# Mutating a minibinder against a NERD domain-containing protein

Our target was a NERD domain-containing protein from Cyanobacteriota.

Target sequence: MFITTGAFNDRGQRGEKIVWEKIKQAFYQRKCLIYWRYPIFPLRGKIRKEADILIVDSELGLVVIEVKSLLIDQIVSIQGHCWTYQNFYTGEGKPYQQAENQLFSLLEYFNQEPSLSNKIPAKVLIALPFITTKQWQTKGFHKLISNPPILFEDHLLSLETTRKIIQQAPGIIVGQKINNYQWNLILNTLSGTPILCKKTIKF

Starting minibinder: GIELYLTIFRNEDGSFWILYSTPDDEDTKMLPVGKEEDVPTDLLRAVRPIIPDEDDLNYLRNILIDILENQ

Folding the sequences together gives this model.
């Protein structure tokens, strides 16, 4: 099932839409829920977070993908986790840390369930839909010691490559395959319950 | 005519999630609404690009009010 809060035809979200469409195709036959722009409400705060892409997969667990619609020349430098930008709406960011913080905020939803607490496999990736691996290597960024898992433009051209990179990305939480009990608890927590109303309205 | 598929969740904190789509949509839209009183206004604003007719929007508004009053 594919769920989005995404804005209609927003040009600033073109990169997110590309990644969204490729993820849907790559995961089409899997037992999963996939969200574009999932709203995350921290348990103690009023500050809403938002995951660009959230995959809830029966085998992979939780996957948060941070999408950056950057061109290669907009990345001036990368030092540790900090990316410095030019000609972008912000001068710097920590995209992997941002996605990691979103993942941990989601995992807090499960802390009171012993069957889920610290047992759900979970990982983070970055997607760069407008940057190729060749461009990344030409800039020398491939040599950085702390490179996160990245989906590049050329990876997104192949559904199999996209799946493999997501599947092979190292876990932040390593765990076993989610059983049916855990699956139903995760769905109920992330999708809202109870259902107040389900209708088809004809005009 | 237009068909709208609608699923409304009430969350424990009193907020709402509203899933909606048409038969032509591959994707289901999710509209988070913080307060029950805002559900009709926020959903009508969200579906206006799909349902531009004001009489149809008023029909939807009345359905939503009835759902919320009968919960």
């Amino acid at each position: 099932m594919f769920i989005t809060t995404g804005a209609f035809n927003d040009r600033g979200q073109r990169g997110e839409k590309i990644v969204w469409e490729k993820i849907k195709q790559a995961f089409y036959q899997r037992k999963c829920l996939i969200y574009w722009r999932y709203p995350i409400f921290p348990l103690r705060g009023k500050i809403r977070k938002e995951a660009d892409i959230l995959i809830v997969d029966s085998e992979l667990g939780l996957v948060v993908i941070e999408v950056k619609s950057l061109l290669i020349d907009q990345i001036v430098s990368i030092q540790g986790h900090c990316w410095t930008y030019q000609n972008f709406y912000t001068g710097e960011g920590k995209p992997y840390q941002q996605a990691e913080n979103q993942l941990f905020s989601l995992l807090e939803y499960f802390n009171q369930e012993p069957s889920l607490s610290n047992k759900i496999p979970a990982k983070v990736l970055i997607a760069l839909p407008f940057i190729t691996t060749k461009q990344w290597q030409t800039k020398g960024f491939h040599k950085l010691i702390s490179n996160p898992p990245i989906l590049f433009e050329d990876h997104l051209l192949s559904l199999e490559t996209t799946r493999k990179i997501i599947q092979q990305a190292p876990g932040i939480i390593v765990g076993q395959k989610i059983n049916n009990y855990q699956w139903n608890l995760i769905l109920n927590t992330l999708s809202g319950t109870p259902i107040l109303c389900k209708k088809t309205i004809k005009f | 005519g237009i068909e709208l598929y609608l699923t409304i969740f009430r969350n424990e904190d009193g907020s709402f999630w509203i899933l909606y789509s048409t038969p032509d949509d591959e994707d289901t839209k999710m509209l988070p609404v913080g307060k029950e009183e805002d559900v009709p206004t926020d959903l009508l604003r969200a579906v206006r690009p799909i349902i531009p007719d004001e009489d149809d929007l008023n029909y939807l508004r009345n359905i939503l009010i009835d759902i919320l009053e009968n919960q």

Every structure and binding effect here was computed, not measured.

## I8W and K29R

We began with two strand residues. The binder's Ile8 only grazed target residues Pro194 to Leu196, while its Lys29 rested against target Thr4. With both mutated, binding was predicted to be better.

Trp8 made backbone hydrogen bonds with target Leu196 and Cys197. Arg29 reached target Phe8 and bonded to the backbone of Gly6 and Ala7, a loop that plausibly suited arginine's several hydrogen-bond donors. Either mutation could have helped, and both were carried forward.

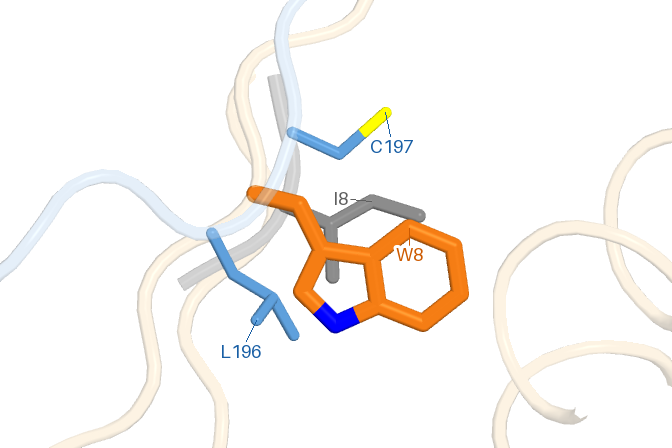
I8W, with the old side chain gray, the new one orange, and target Leu196 and Cys197 blue. Throughout, dashed lines are the polar contacts of just the one model drawn; the text counts only contacts that most of the models share.

## M30Y

On the binder's third strand, Met30 lay against target Ile3, Thr5 and Pro39, its backbone bonded to Thr4. The tyrosine mutant was modelled to bind far more loosely than the best design so far.

It could not be placed reliably on the target. Perhaps a rigid ring was too bulky where flexible methionine had fitted.

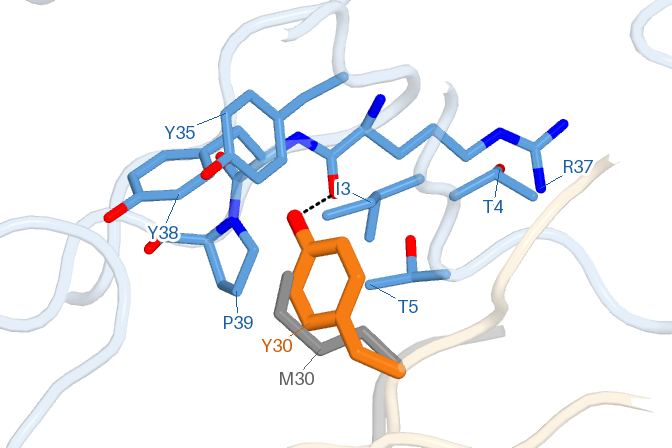
M30Y among target residues including Ile3, Thr5 and Pro39.

## Y20S

Binder Tyr20, on the second strand, leaned on target Phe8. With serine there, estimated affinity fell far below that of the best design so far.

No trustworthy arrangement of the complex emerged, but serine was probably too small to replace the contact between aromatic rings.

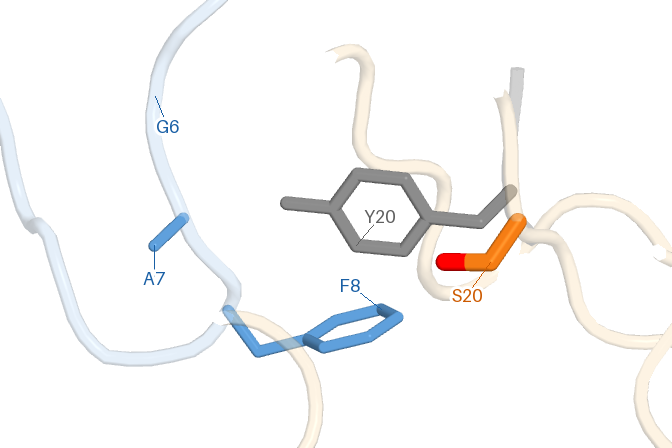
Y20S, laid onto the earlier design's pose, beside target Gly6, Ala7 and Phe8.

## M30L

Next, binder Met30, nestled against target Ile3, Thr5 and Pro39, became leucine. The predicted outcome was an improvement, and the mutation was kept.

Leu30 still touched target Ile3 and Thr5 and held the backbone bond to Thr4, while binder Thr7 gained a bond to target Lys198's backbone. A compact aliphatic side chain may have fitted better than either methionine or tyrosine.

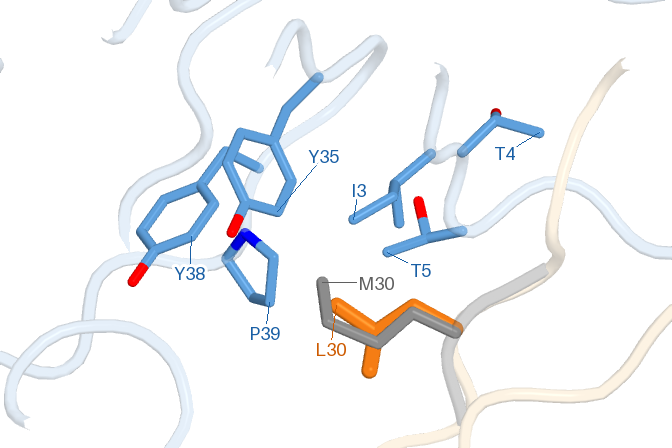
M30L with target Ile3, Thr4, Thr5 and Pro39.

## R10K

The binder's first-strand Arg10 touched target Ile195 and shared a backbone bond with Thr193. Swapping in lysine made little difference to computed complex formation, and arginine stayed.

Lys10 only skimmed the target, while neighbouring binder residues traded contacts. Those shifts may have offset one another.

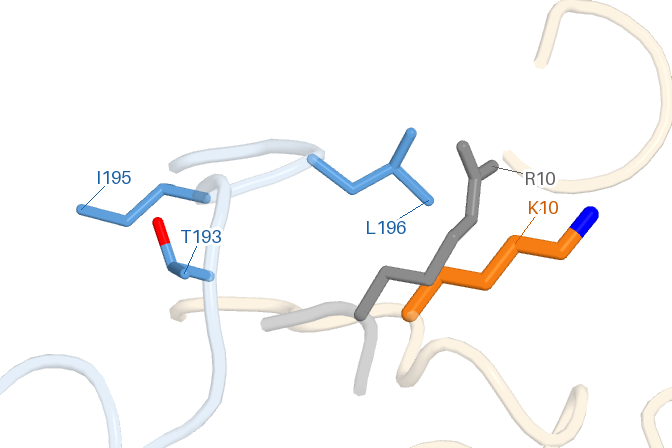
R10K near target Thr193, Ile195 and Leu196.

## W8I

Binder Trp8 now rested on target Leu196, with backbone bonds to Ile195 and Leu196. With isoleucine restored, the modelled association seemed to improve, and this became the best design so far.

Ile8 kept the contact with target Leu196 and made backbone bonds to Leu196 and Cys197. Isoleucine's preference for strands may have helped this pairing. In hindsight, K29R probably drove the first gain, although it was never tried alone.

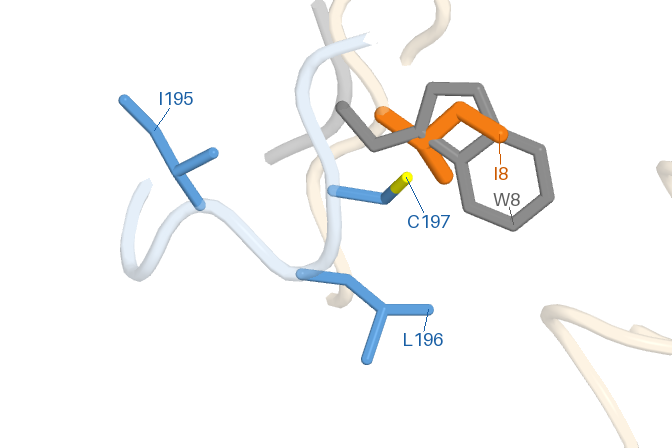
W8I alongside target Ile195, Leu196 and Cys197.

## F9R and I67L

The binder's first-strand Phe9 covered target Ser191, Gly192 and Ile195, and its second-helix Ile67 met target Leu196, Cys197 and Lys199. With both mutations, binding was expected to be far poorer.

Arg9 kept those partners and even bonded to the backbone of target Ser191 and Gly192, while Leu67 lost target Leu196. Partly burying a charge or loosening the helix's hydrophobic contact could each have been costly.

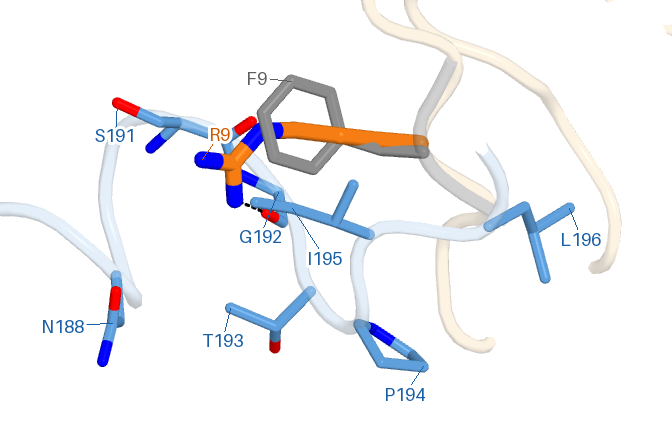
F9R facing target Ser191, Gly192, Ile195 and their neighbours.

## N11G and E26Y

Binder Asn11, on the first strand, scarcely reached target Gly192 and Thr193. In a binder loop, Glu26 touched target Phe2 and formed a salt bridge with Lys24, close to the like-charged Glu21. This mutant was predicted to bind more loosely.

Gly11 had no lasting contact, and Tyr26 kept only target Phe2. Losing the salt bridge may have outweighed the relief from repulsion, or glycine may have destabilized the strand.

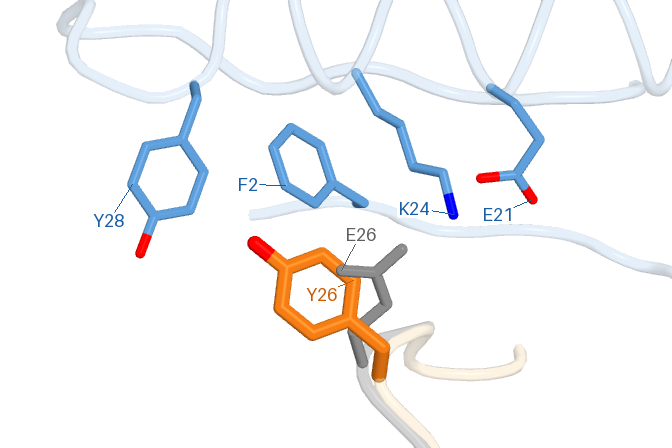
E26Y with target Phe2, Glu21, Lys24 and Tyr28.

## I51M

Ile51, in another binder loop, sat against target Phe203. The methionine mutant's estimated affinity was lower than that of the best design so far.

Met51 touched the same ring, while hydrogen bonds shifted along the binder's first strand. The contacts offered no clear explanation.

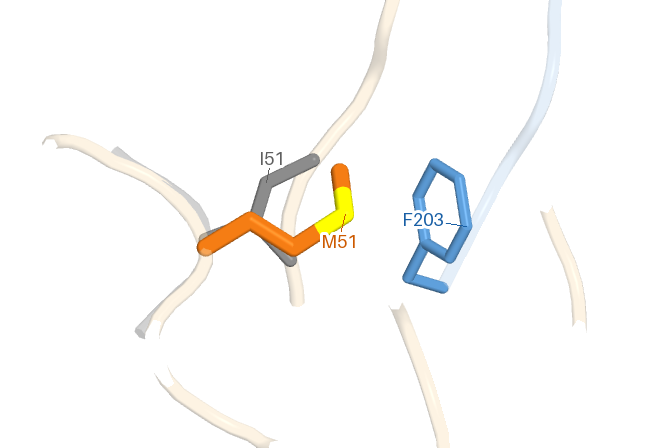
I51M beside target Phe203.

## L6F

Back on the first strand, binder Leu6 contacted target Ile201 and paired its backbone with Lys199. Changing it to phenylalanine brought a decline in predicted binding.

Phe6 kept both interactions and also pressed against target Lys199, but binder Ile2 lost its packing against target Phe203. The larger ring may have nudged the paired strands.

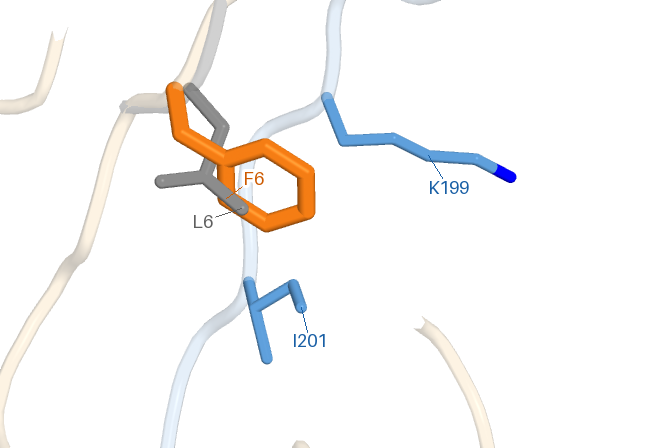
L6F with target Lys199 and Ile201.

## F9Y

Here binder Phe9, lying over target Ser191, Gly192 and Ile195, acquired a hydroxyl. The computed effect on complex formation was negligible, so phenylalanine stayed.

Tyr9 touched the same residues, suggesting that the shared ring did the work.

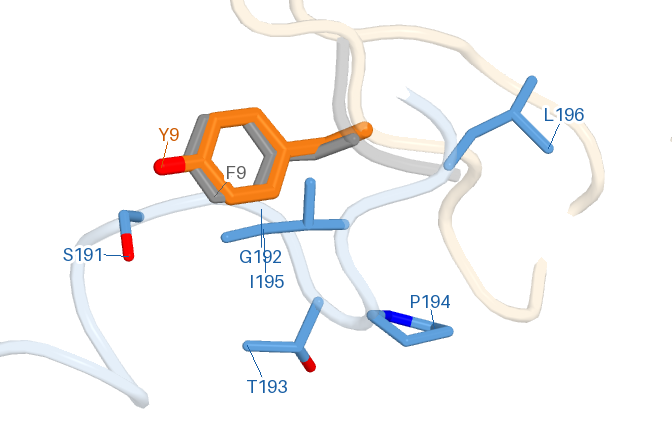
F9Y beside target residues Ser191 to Leu196.

## F9L and D27G

This mutant altered that same ring along with the binder's loop residue Asp27, which hydrogen-bonded to target Trp20 and formed a salt bridge with Lys24. The modelled association seemed to deteriorate sharply.

No reliable binding geometry was found. Glycine could not supply aspartate's interactions, and leucine lacked a flat aromatic face, so either might have been responsible.

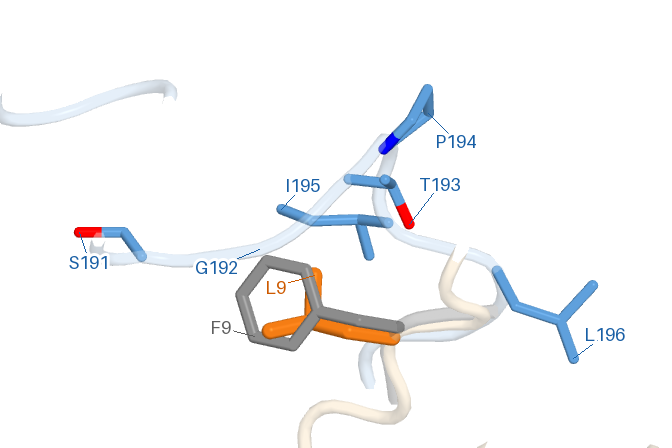
F9L with target Ser191, Gly192, Ile195 and adjacent residues.

## Y5N and G34Y

The binder's first-strand Tyr5 lay on target Thr200, and its loop residue Gly34 brushed target Gly45. With both replaced, predicted binding was comparable, and neither mutation was kept.

Asn5 hydrogen-bonded to target Thr200 and touched Lys198, while Tyr34 found no steady partner. Binder Glu3 lost its salt bridge to target Lys202, so gains and losses perhaps cancelled.

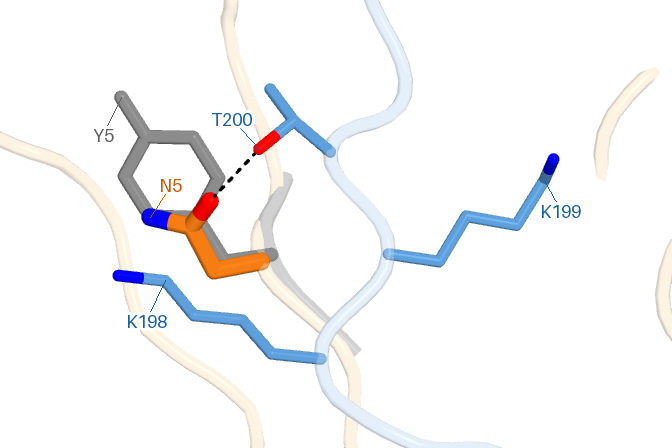
Y5N opposite target Lys198, Lys199 and Thr200.

## L4W and D25G

Binder Leu4, on the first strand, paired its backbone with target Ile201 and touched Phe203. The binder's loop residue Asp25 hardly met target Phe8. This mutant was computed to bind much more loosely.

Its placement was uncertain. Tryptophan may have crowded the strand pairing, or glycine may have slackened the loop.

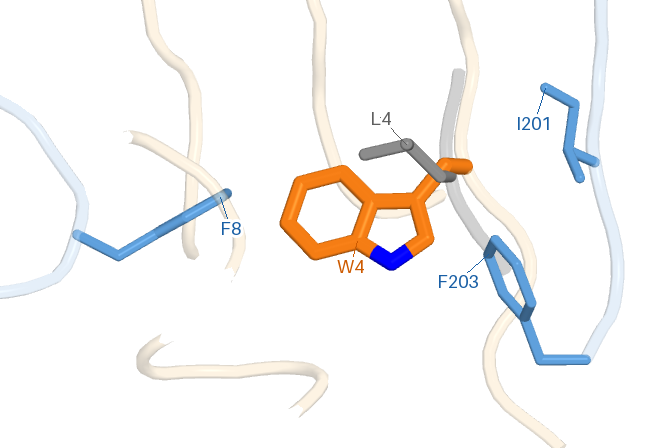
L4W, overlaid on the earlier design's pose, with target Phe8, Ile201 and Phe203.

## F9Y and L30M

Binder Phe9 still covered target Ser191, Gly192 and Ile195, and binder Leu30 now touched target Thr5 and Pro39. The double mutant's estimated affinity was below that of the best design so far.

Tyr9 kept its partners, and Met30 added target Ile3 and Tyr38. Since F9Y alone had been neutral, methionine was the likely cause. Touching more residues apparently did not mean fitting better.

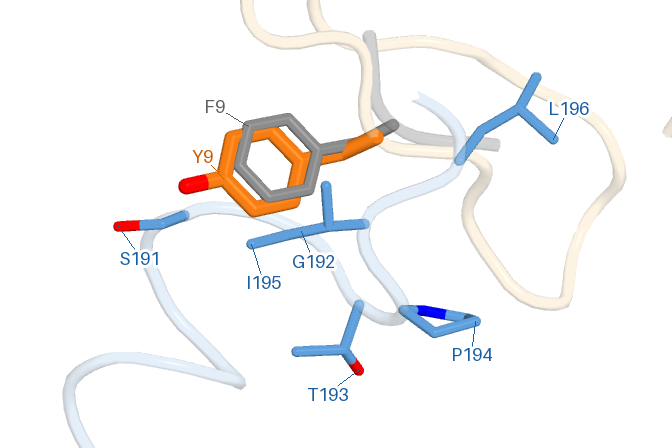
F9Y against the target stretch from Ser191 to Leu196.

## A46V

Ala46, in the binder's first helix, lay at the fringe of target Ala7 and Phe8. It became valine, and predicted binding was essentially unchanged, so alanine stayed.

Val46 settled against target Ala7, while binder Glu26 lost target Phe2, possibly an even trade.

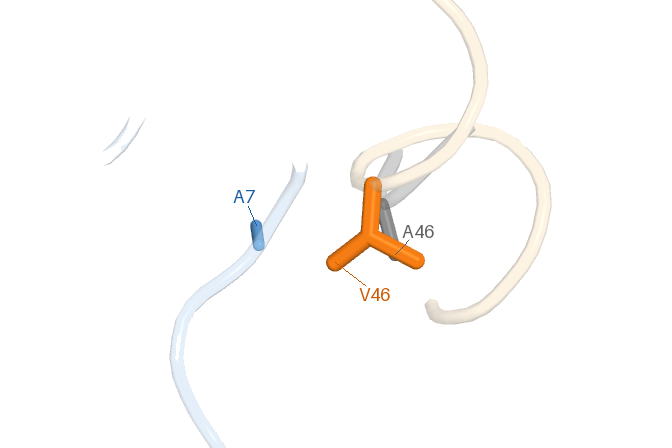
A46V next to target Ala7.

## The design with K29R and M30L

The overall best design came from the W8I step and differed from the start only by K29R and M30L. It was predicted to bind far better than the starting design, with a confidently modelled interface.

Final sequence: GIELYLTIFRNEDGSFWILYSTPDDEDTRLLPVGKEEDVPTDLLRAVRPIIPDEDDLNYLRNILIDILENQ

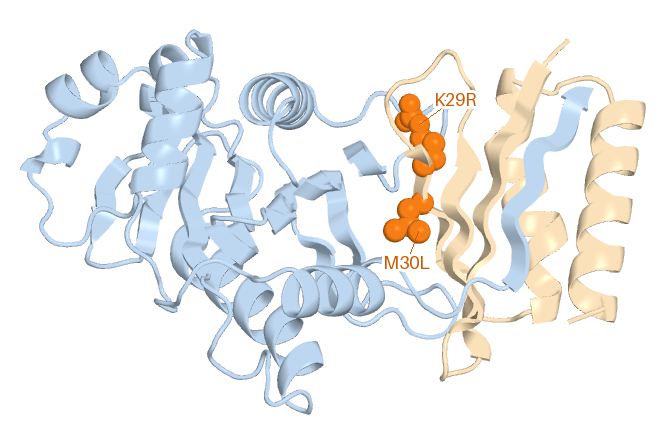
The final complex, with the target pale blue, the binder pale orange, and the K29R and M30L side chains as orange spheres.

So what did this target want? The predictions favored backbone pairing along two edges: the binder's first strand with target Pro194 to Phe203, and its third strand with target Phe2 to Thr4.

Among binder side chains, they favored Arg29 for the target's Gly6–Phe8 loop, compact Leu30 near target Thr5 and Pro39, and aliphatic Leu6, Ile8 and Ile51. They also favored aromatic rings at binder position 20, against target Phe8, and at position 9, where phenylalanine or tyrosine served. Acidic binder residues 26 and 27 appeared to suit target Lys24, though that evidence came only from double mutants.

The predictions argued against rings at binder positions 6 and 30, serine at 20 and methionine at 51. Less certainly, they disfavored tryptophan at 4, nonaromatic residues at 9, leucine at 67 and new glycines near the interface.